The target is a DUF4352 domain-containing protein from Micromonosporaceae.

Target sequence: MTLTENILGSKTVVVVTLTNVKYGVKSGNQYIKPAKGQFITADVTAEVREGKYSINSAMFKLVAADGTAYDTTTMLDRQDISGSDLTVGQKTNGTIVFDAGTGAQTGGKIALKSWLAEGDAGYWTL

Starting binder sequence: GIDIDKLLGLNPWKNNPKLNMVAQPLRILGELYFNEGKVSKKEVKRFLKKLDRILKRKAKKDASDQEVFDAFKERKKRFLRALDASPQ

This is the structural model for those sequences.
């Protein structure tokens, strides 16, 4: 997905890629278990093509087919996606994790939030 | 140049992922006005009103976004005071 944002002529272009989406994931930490059904994980890469961009896991949500929205959480056994003030040619990668209902993936989507528009920046279908 | 993070009080937001999402547009807007001089006070005020509307709507749809909206309102007031003190 290519995100383009413009703040009064200041342009940002970022390519955000999700890969390796997994369902029913167990944490390597035996004390970390899902409270809502299952852990769903994905790998995220963000690469800045123009301007500056900061990313973290709070920018993502999972929306099930019934409309239930899940924020990200952590499993403590992997590196959450993070990157501050990335500039052109810089990239970052990491993980997003959702504690979601069993079966939330069916007809669901992962959304990238936007604070510059009323809607989300884009979606990945599950 | 002017340290926008210090001017608008954005440093504490770096440790809160949800708040840090909003810090980026405020930082860009502050740079455009205070350091680059590329935008007018009127354009900044209009953009801040747009962000207020967007964040207010998101807080209505998801109560977990209420903290973000409340924090933004405080920083918007701080931004507006800095604009009014500006010679432009």

All structures and changes in binding described here are computed predictions, not measurements.

The first design changes the starting binder from P to Y at position 17, M to R at position 21 and L to Q at position 29, all in helix 2. P17 forms a backbone hydrogen bond with target N56, M21 rests against target A58, M59, K113 and W115, and L29 touches target L8. The binder bearing these mutations is predicted to fall far short of the starting design, which remains the template. No reliable binding pose emerges. Replacing nonpolar contacts with charged or polar groups may be costly, but the individual effects cannot be separated.

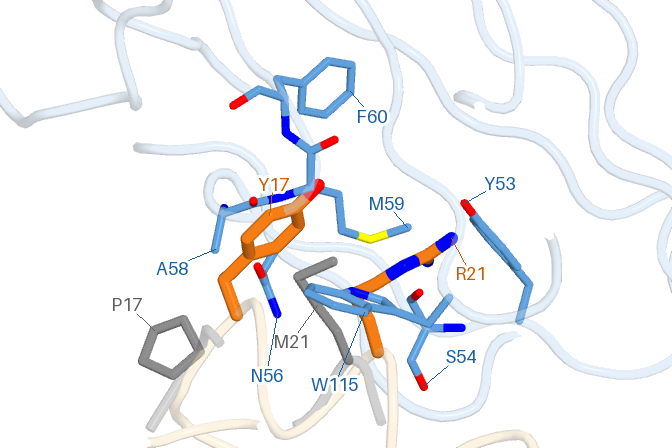
M21R and P17Y overlaid on the earlier pose near target N56, A58, M59 and W115, with old side chains gray, new ones orange and target residues blue. Only one of the repeated predictions is pictured each time, with dashes for its possible hydrogen bonds; the text goes by what most predictions agree on, which may be fewer bonds.

The next design changes N to T at position 20 and A to P at position 63. N20, in helix 2, grazes target N56, while A63, in helix 4, makes no lasting contact. The pair is predicted to help binding and enters the template. T20 hydrogen-bonds to target N56, and P63 stays off the interface. The new bond may contribute, as may a backbone stiffened by proline.

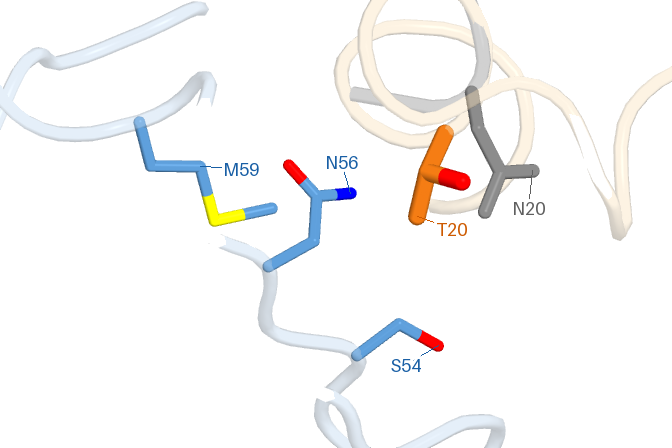
N20T beside target S54, N56 and M59.

L to I at position 29 alters a helix 2 residue that touches target L8. Relative to the template, the predicted interaction is weaker, and the mutation is dropped. I29 reaches target I7 as well as L8, but binder F47 loses target L116. Isoleucine branches closer to the backbone, which may disturb neighboring packing in this template.

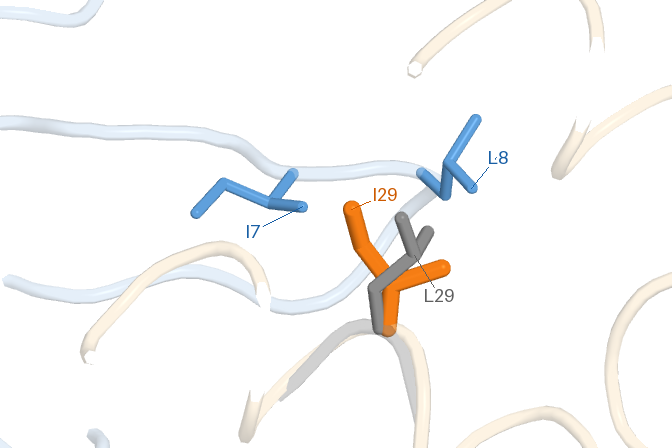
L29I beside target I7 and L8.

I to K at position 54 replaces a helix 3 side chain lying against target L116 and A117. The binder bearing it underperforms the template in the prediction and is set aside. K54 touches target W115, L116 and A117 and hydrogen-bonds to their backbone, while binder K58 loses its bond to the backbone of target A117. The new bonds may not repay the cost of partly burying a charge beside nonpolar residues.

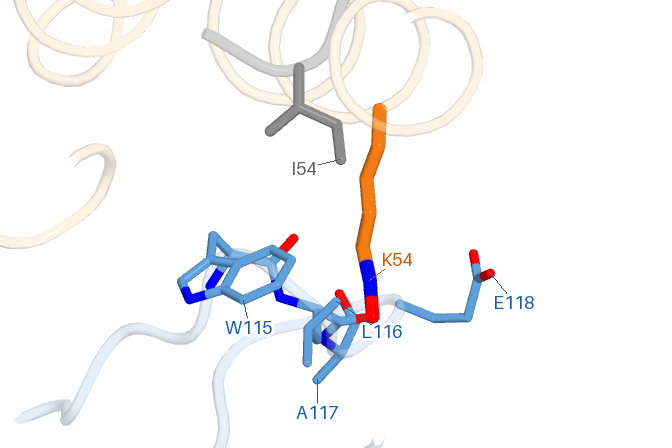
I54K beside target W115, L116, A117 and E118.

Another design combines P to T at position 17, Q to M at position 24 and F to W at position 47. P17 touches and hydrogen-bonds to target N56. Q24, in helix 2, contacts target Y53 and S54 and bonds to the S54 backbone, while F47, in helix 3, meets target I7, L8 and L116. The combination is predicted to hurt binding and is not kept. T17 preserves the contacts of proline, and M24 adds target M59 and W115 but cannot make the glutamine's hydrogen bond. W47 loses target L116, and binder E43 gains target L8 as L29 loses it. Both the missing bond and the bulkier ring are plausible causes.

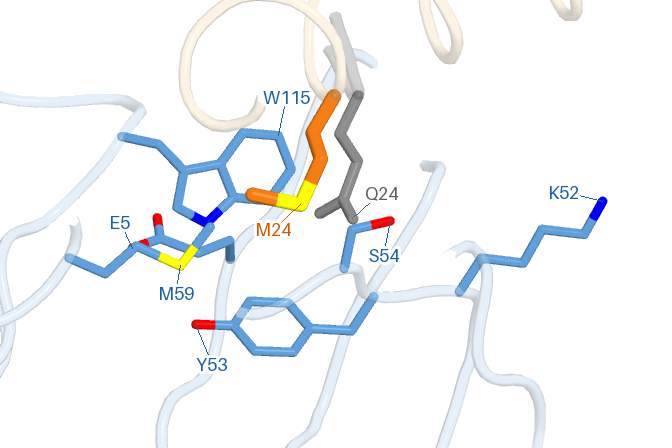
Q24M near target Y53, S54, M59 and W115.

The following design carries W to M at position 13, V to I at position 44 and D to N at position 65. In the template, loop residue W13 and helix 4 residue D65 have no persistent target contact, and V44 in helix 3 only brushes target L8. Relative to the template, the modelled interaction is stronger, and all three mutations are retained. M13 and I44 add no contacts, whereas N65 settles against target W115. A neutral amide may suit that aromatic ring better than a carboxylate, although this mutation is not tested alone.

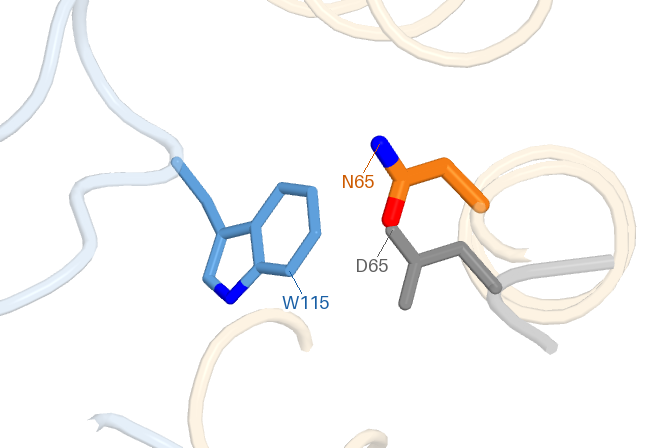
D65N beside target W115.

V to Y at position 39 is paired with F to W at position 47. V39, in a loop, touches target L8, and F47 touches target I7 and L8. The binder bearing both is predicted to perform far below the template and is discarded. Both new residues keep these contacts, and Y39 adds a hydrogen bond to the backbone of target L8. However, binder L29 loses that leucine, and the salt bridge between binder R27 and target D85 disappears. The larger rings may crowd the site and shift helix 2.

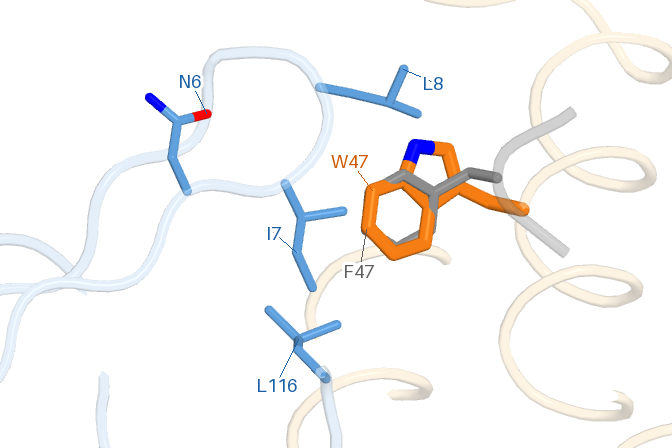
F47W beside target N6, I7, L8 and L116.

L to Q at position 55 replaces a helix 3 residue resting on target W115. The mutation is predicted to improve binding and joins the template. Q55 itself makes no stable target contact. Binder K18 now lies against target A58 and W115, though also near the like charge of target K113. Binder M21 leaves target W115, and Q24 loses its contact with target Y53 and its bond to the backbone of target S54. Removing the leucine may let the binder settle differently around the tryptophan, but these mixed changes do not clearly explain the gain.

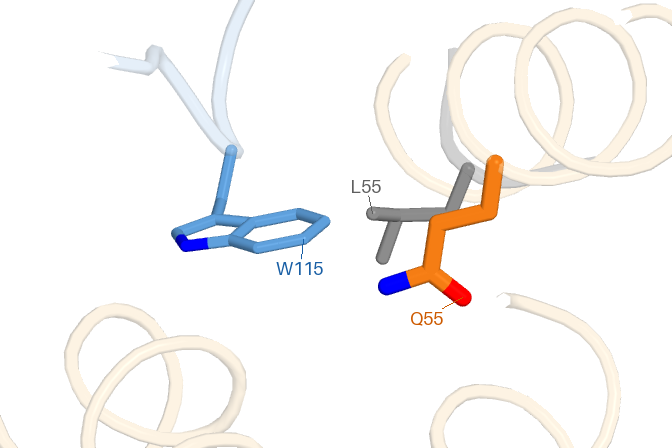
L55Q beside target W115.

E to K at position 74 reverses the charge of a helix 4 residue that does not engage the target. Relative to the template, the predicted interaction is neither stronger nor weaker, and the mutation is not adopted. K74 also stays clear of the target, which probably explains why its charge matters little.

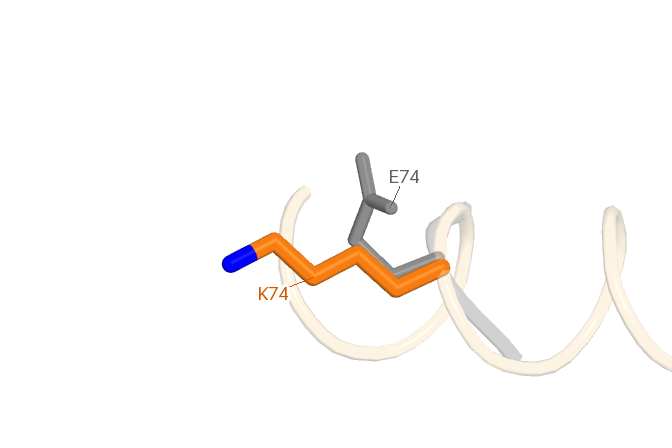
E74K, with no target residue close enough to draw.

A further design combines K to E at position 6, L to I at position 29 and E to K at position 74. K6, in helix 1, and E74 lie off the interface, while L29 now touches target I7 and L8. The binder bearing these mutations performs like the template in the prediction, so the template stands. E6 and K74 gain no contacts, I29 only skims target I7 and L8, and binder K18 loses target A58. Isoleucine appears tolerable in this setting, despite its earlier cost.

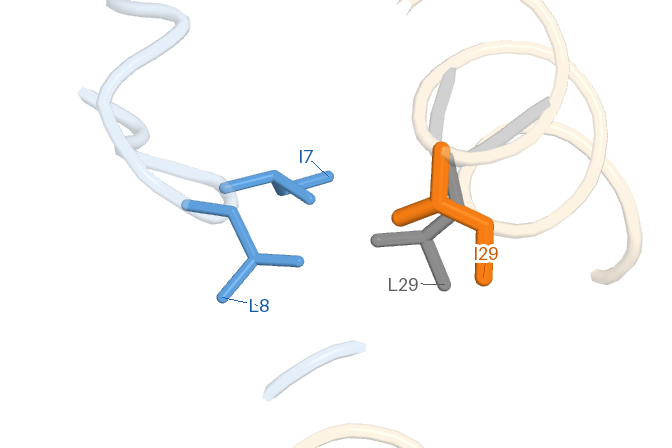
L29I beside target I7 and L8.

R to K at position 46 alters a helix 3 residue with no sustained target contact. The mutation leaves predicted binding essentially unchanged and is not carried forward. K46 keeps the positive charge and remains off the interface, so the target probably encounters much the same surface.

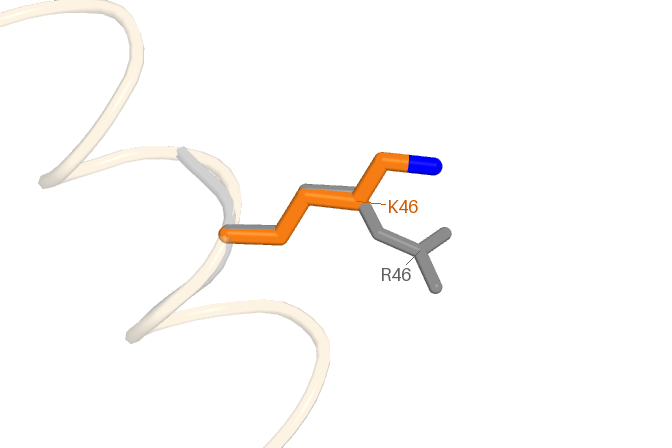
R46K, with no target residue near enough to show.

V to M at position 39 is combined with I to V at position 44, which restores the starting residue there. V39 lies against target L8, and I44 just reaches it. Relative to the template, the computed interaction is much weaker, and the design is dropped. It yields no dependable pose. Because earlier templates adopt a pose with V44, the longer methionine is the likelier cause, although the pair is not separated.

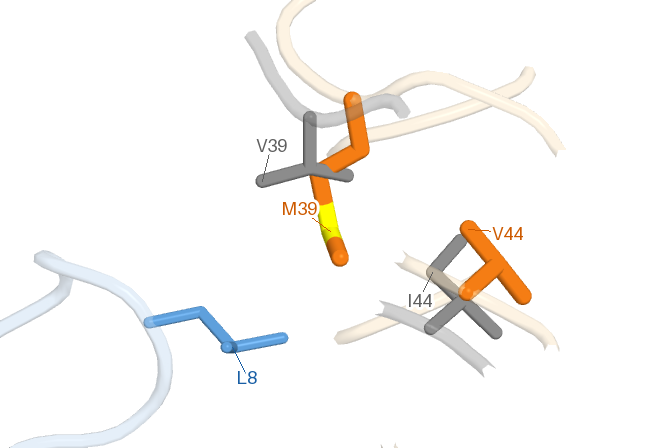
V39M and I44V near target L8.

P to S at position 17 replaces the residue whose backbone bonds to target N56. The binder bearing it is predicted to underperform the template by a wide margin and is not kept. S17 still hydrogen-bonds to target N56, but binder K18 and V22 lose target W115, and M21 loses target I55. Binder D5 also approaches the like-charged target D85. The rigid proline ring may help position helix 2 in a way that a hydrogen bond alone cannot.

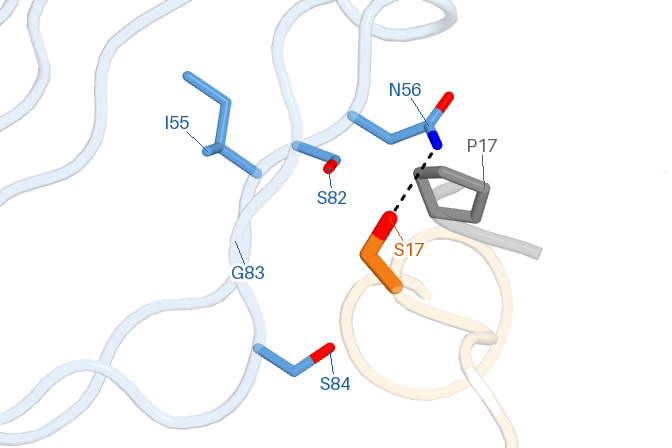
P17S near target I55, N56 and S82 to S84, with the old binder overlaid on the new pose.

Y to F at position 33, in helix 2, is paired with E to K at position 74. Neither original residue holds a contact with the target. The pair has little effect on predicted binding, and the template is unchanged. Both replacements stay off the interface, and binder K18 loses target A58. The tyrosine hydroxyl therefore seems dispensable.

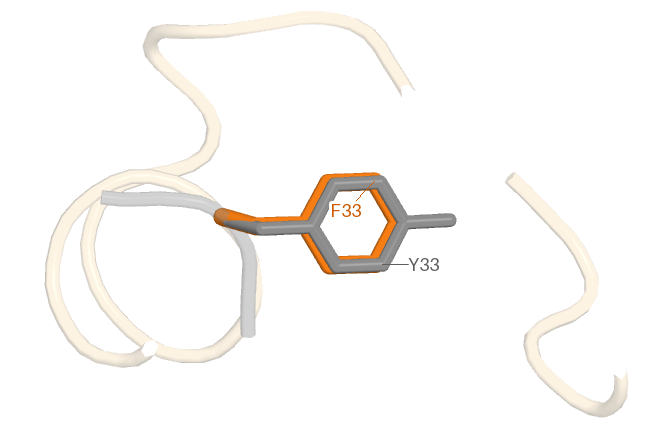
Y33F, with no target residue within drawing range.

I to V at position 4 accompanies L to I at position 29. I4, in helix 1, is away from the interface, while L29 meets target I7 and L8. Relative to the template, the modelled interaction is about equally strong, and neither mutation is retained. V4 makes no contact, and I29 touches target I7 and L8 only lightly. Neighboring nonpolar residues may cover this patch well enough to compensate.

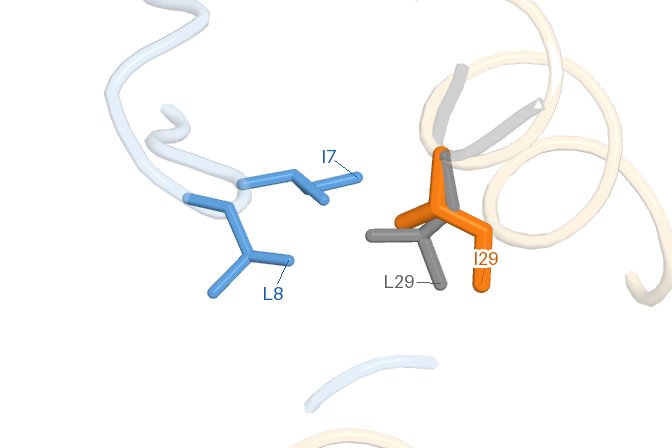
L29I next to target I7 and L8.

The next design carries I to N at position 28 and L to D at position 32, in helix 2, with E to T at position 43, in helix 3. The original residues touch target I7, S10 and L8, respectively. The binder bearing these mutations is predicted to fare far worse than the template and is discarded. No pose can be assigned with confidence. An amide and a carboxylate probably make poor partners for this largely hydrophobic patch, though T43 may also contribute.

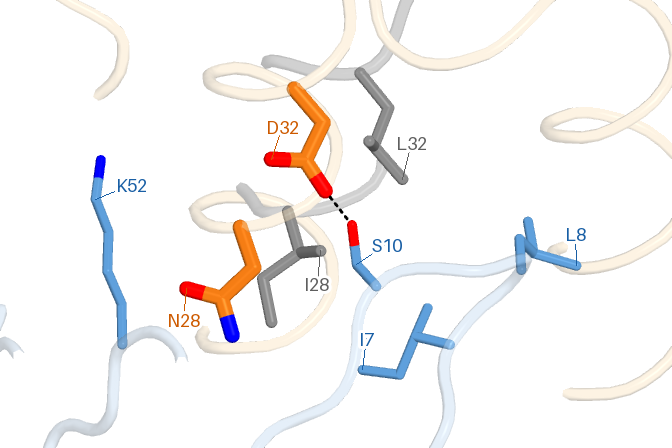
L32D and I28N near target I7, L8, S10 and K52.

Another design combines M to N at position 21, V to K at position 39 and L to F at position 51. M21 lies across target S54, I55, N56 and M59, V39 touches target L8, and L51 in helix 3 touches target L116. The combination is predicted to hurt binding severely and is not adopted. N21 bonds to target N56 and touches target M59 and W115. K39 touches target L8 and bonds to its backbone, and F51 keeps target L116. Binder Q24 and Q55 gain hydrogen bonds to target S54 and the W115 backbone, respectively, but K18 loses target A58, and both K18 and N65 lose target W115. The added polar bonds apparently fail to offset the disrupted packing, though no single mutation can be blamed.

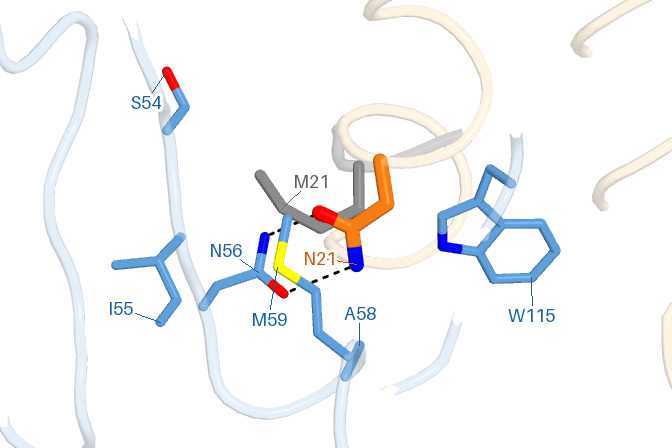
M21N near target S54, I55, N56, A58, M59 and W115.

P to D at position 17 again alters the backbone partner of target N56. Relative to the template, the predicted interaction is far weaker, and the mutation is dropped. D17 scarcely reaches target N56, and the hydrogen bond is gone. Binder K18 leaves target W115 and K113, binder M21 gains target W115, and binder K58 no longer packs against target E118. As with serine, losing the proline's constraint may reposition helix 2.

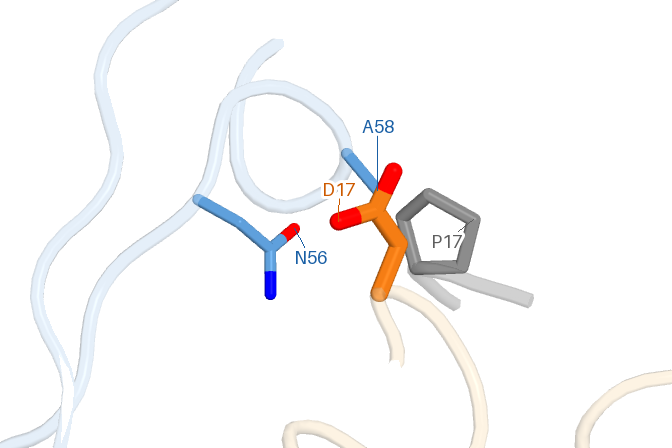
P17D beside target N56 and A58.

The best design overall carries W13M, N20T, V44I, L55Q, A63P and D65N. It is predicted to bind far better than the starting binder, with a confidently modelled interface.

Final binder sequence: GIDIDKLLGLNPMKNNPKLTMVAQPLRILGELYFNEGKVSKKEIKRFLKKLDRIQKRKAKKDPSNQEVFDAFKERKKRFLRALDASPQ

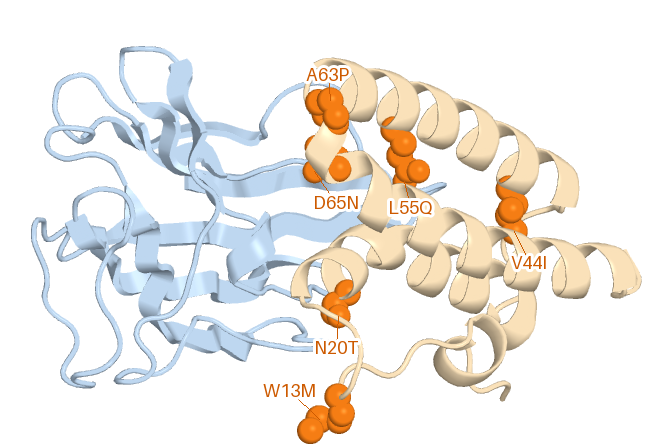
The final complex, with the target pale blue, the binder pale orange and side chains that differ from the start shown as orange spheres.

The predictions favor a binder that covers two largely hydrophobic areas of the target. Target I7, L8 and nearby S10 are met by binder P25, I28, L29, L32, V39, E43 and F47, mostly nonpolar side chains. Compact valine at position 39 and phenylalanine at position 47 are preferred, since every design that enlarges either fares worse, although always alongside other mutations. Target W115, L116 and A117 are met by binder K18, V22, L51, I54, K58, N65 and F69. Here the predictions favor isoleucine over lysine at position 54 and glutamine over leucine at position 55, with neutral asparagine a plausible asset at position 65.

Beside these areas, the predictions favor proline at binder position 17, bonded through its backbone to target N56, and methionine at position 21, spread over target S54 to N56 and M59. Positive side chains supply the polar anchors: binder R27 pairs with target D85, R57 pairs with target E118, and K58 bonds to the backbone of target S114, A117 and E118. The substitutions tried away from the interface at binder positions 4, 6, 33, 46 and 74 make little predicted difference. The predictions disfavor replacing P17, adding bulk around target L8, and giving up nonpolar side chains at binder positions 21, 28, 32, 39 and 54, even in exchange for new hydrogen bonds.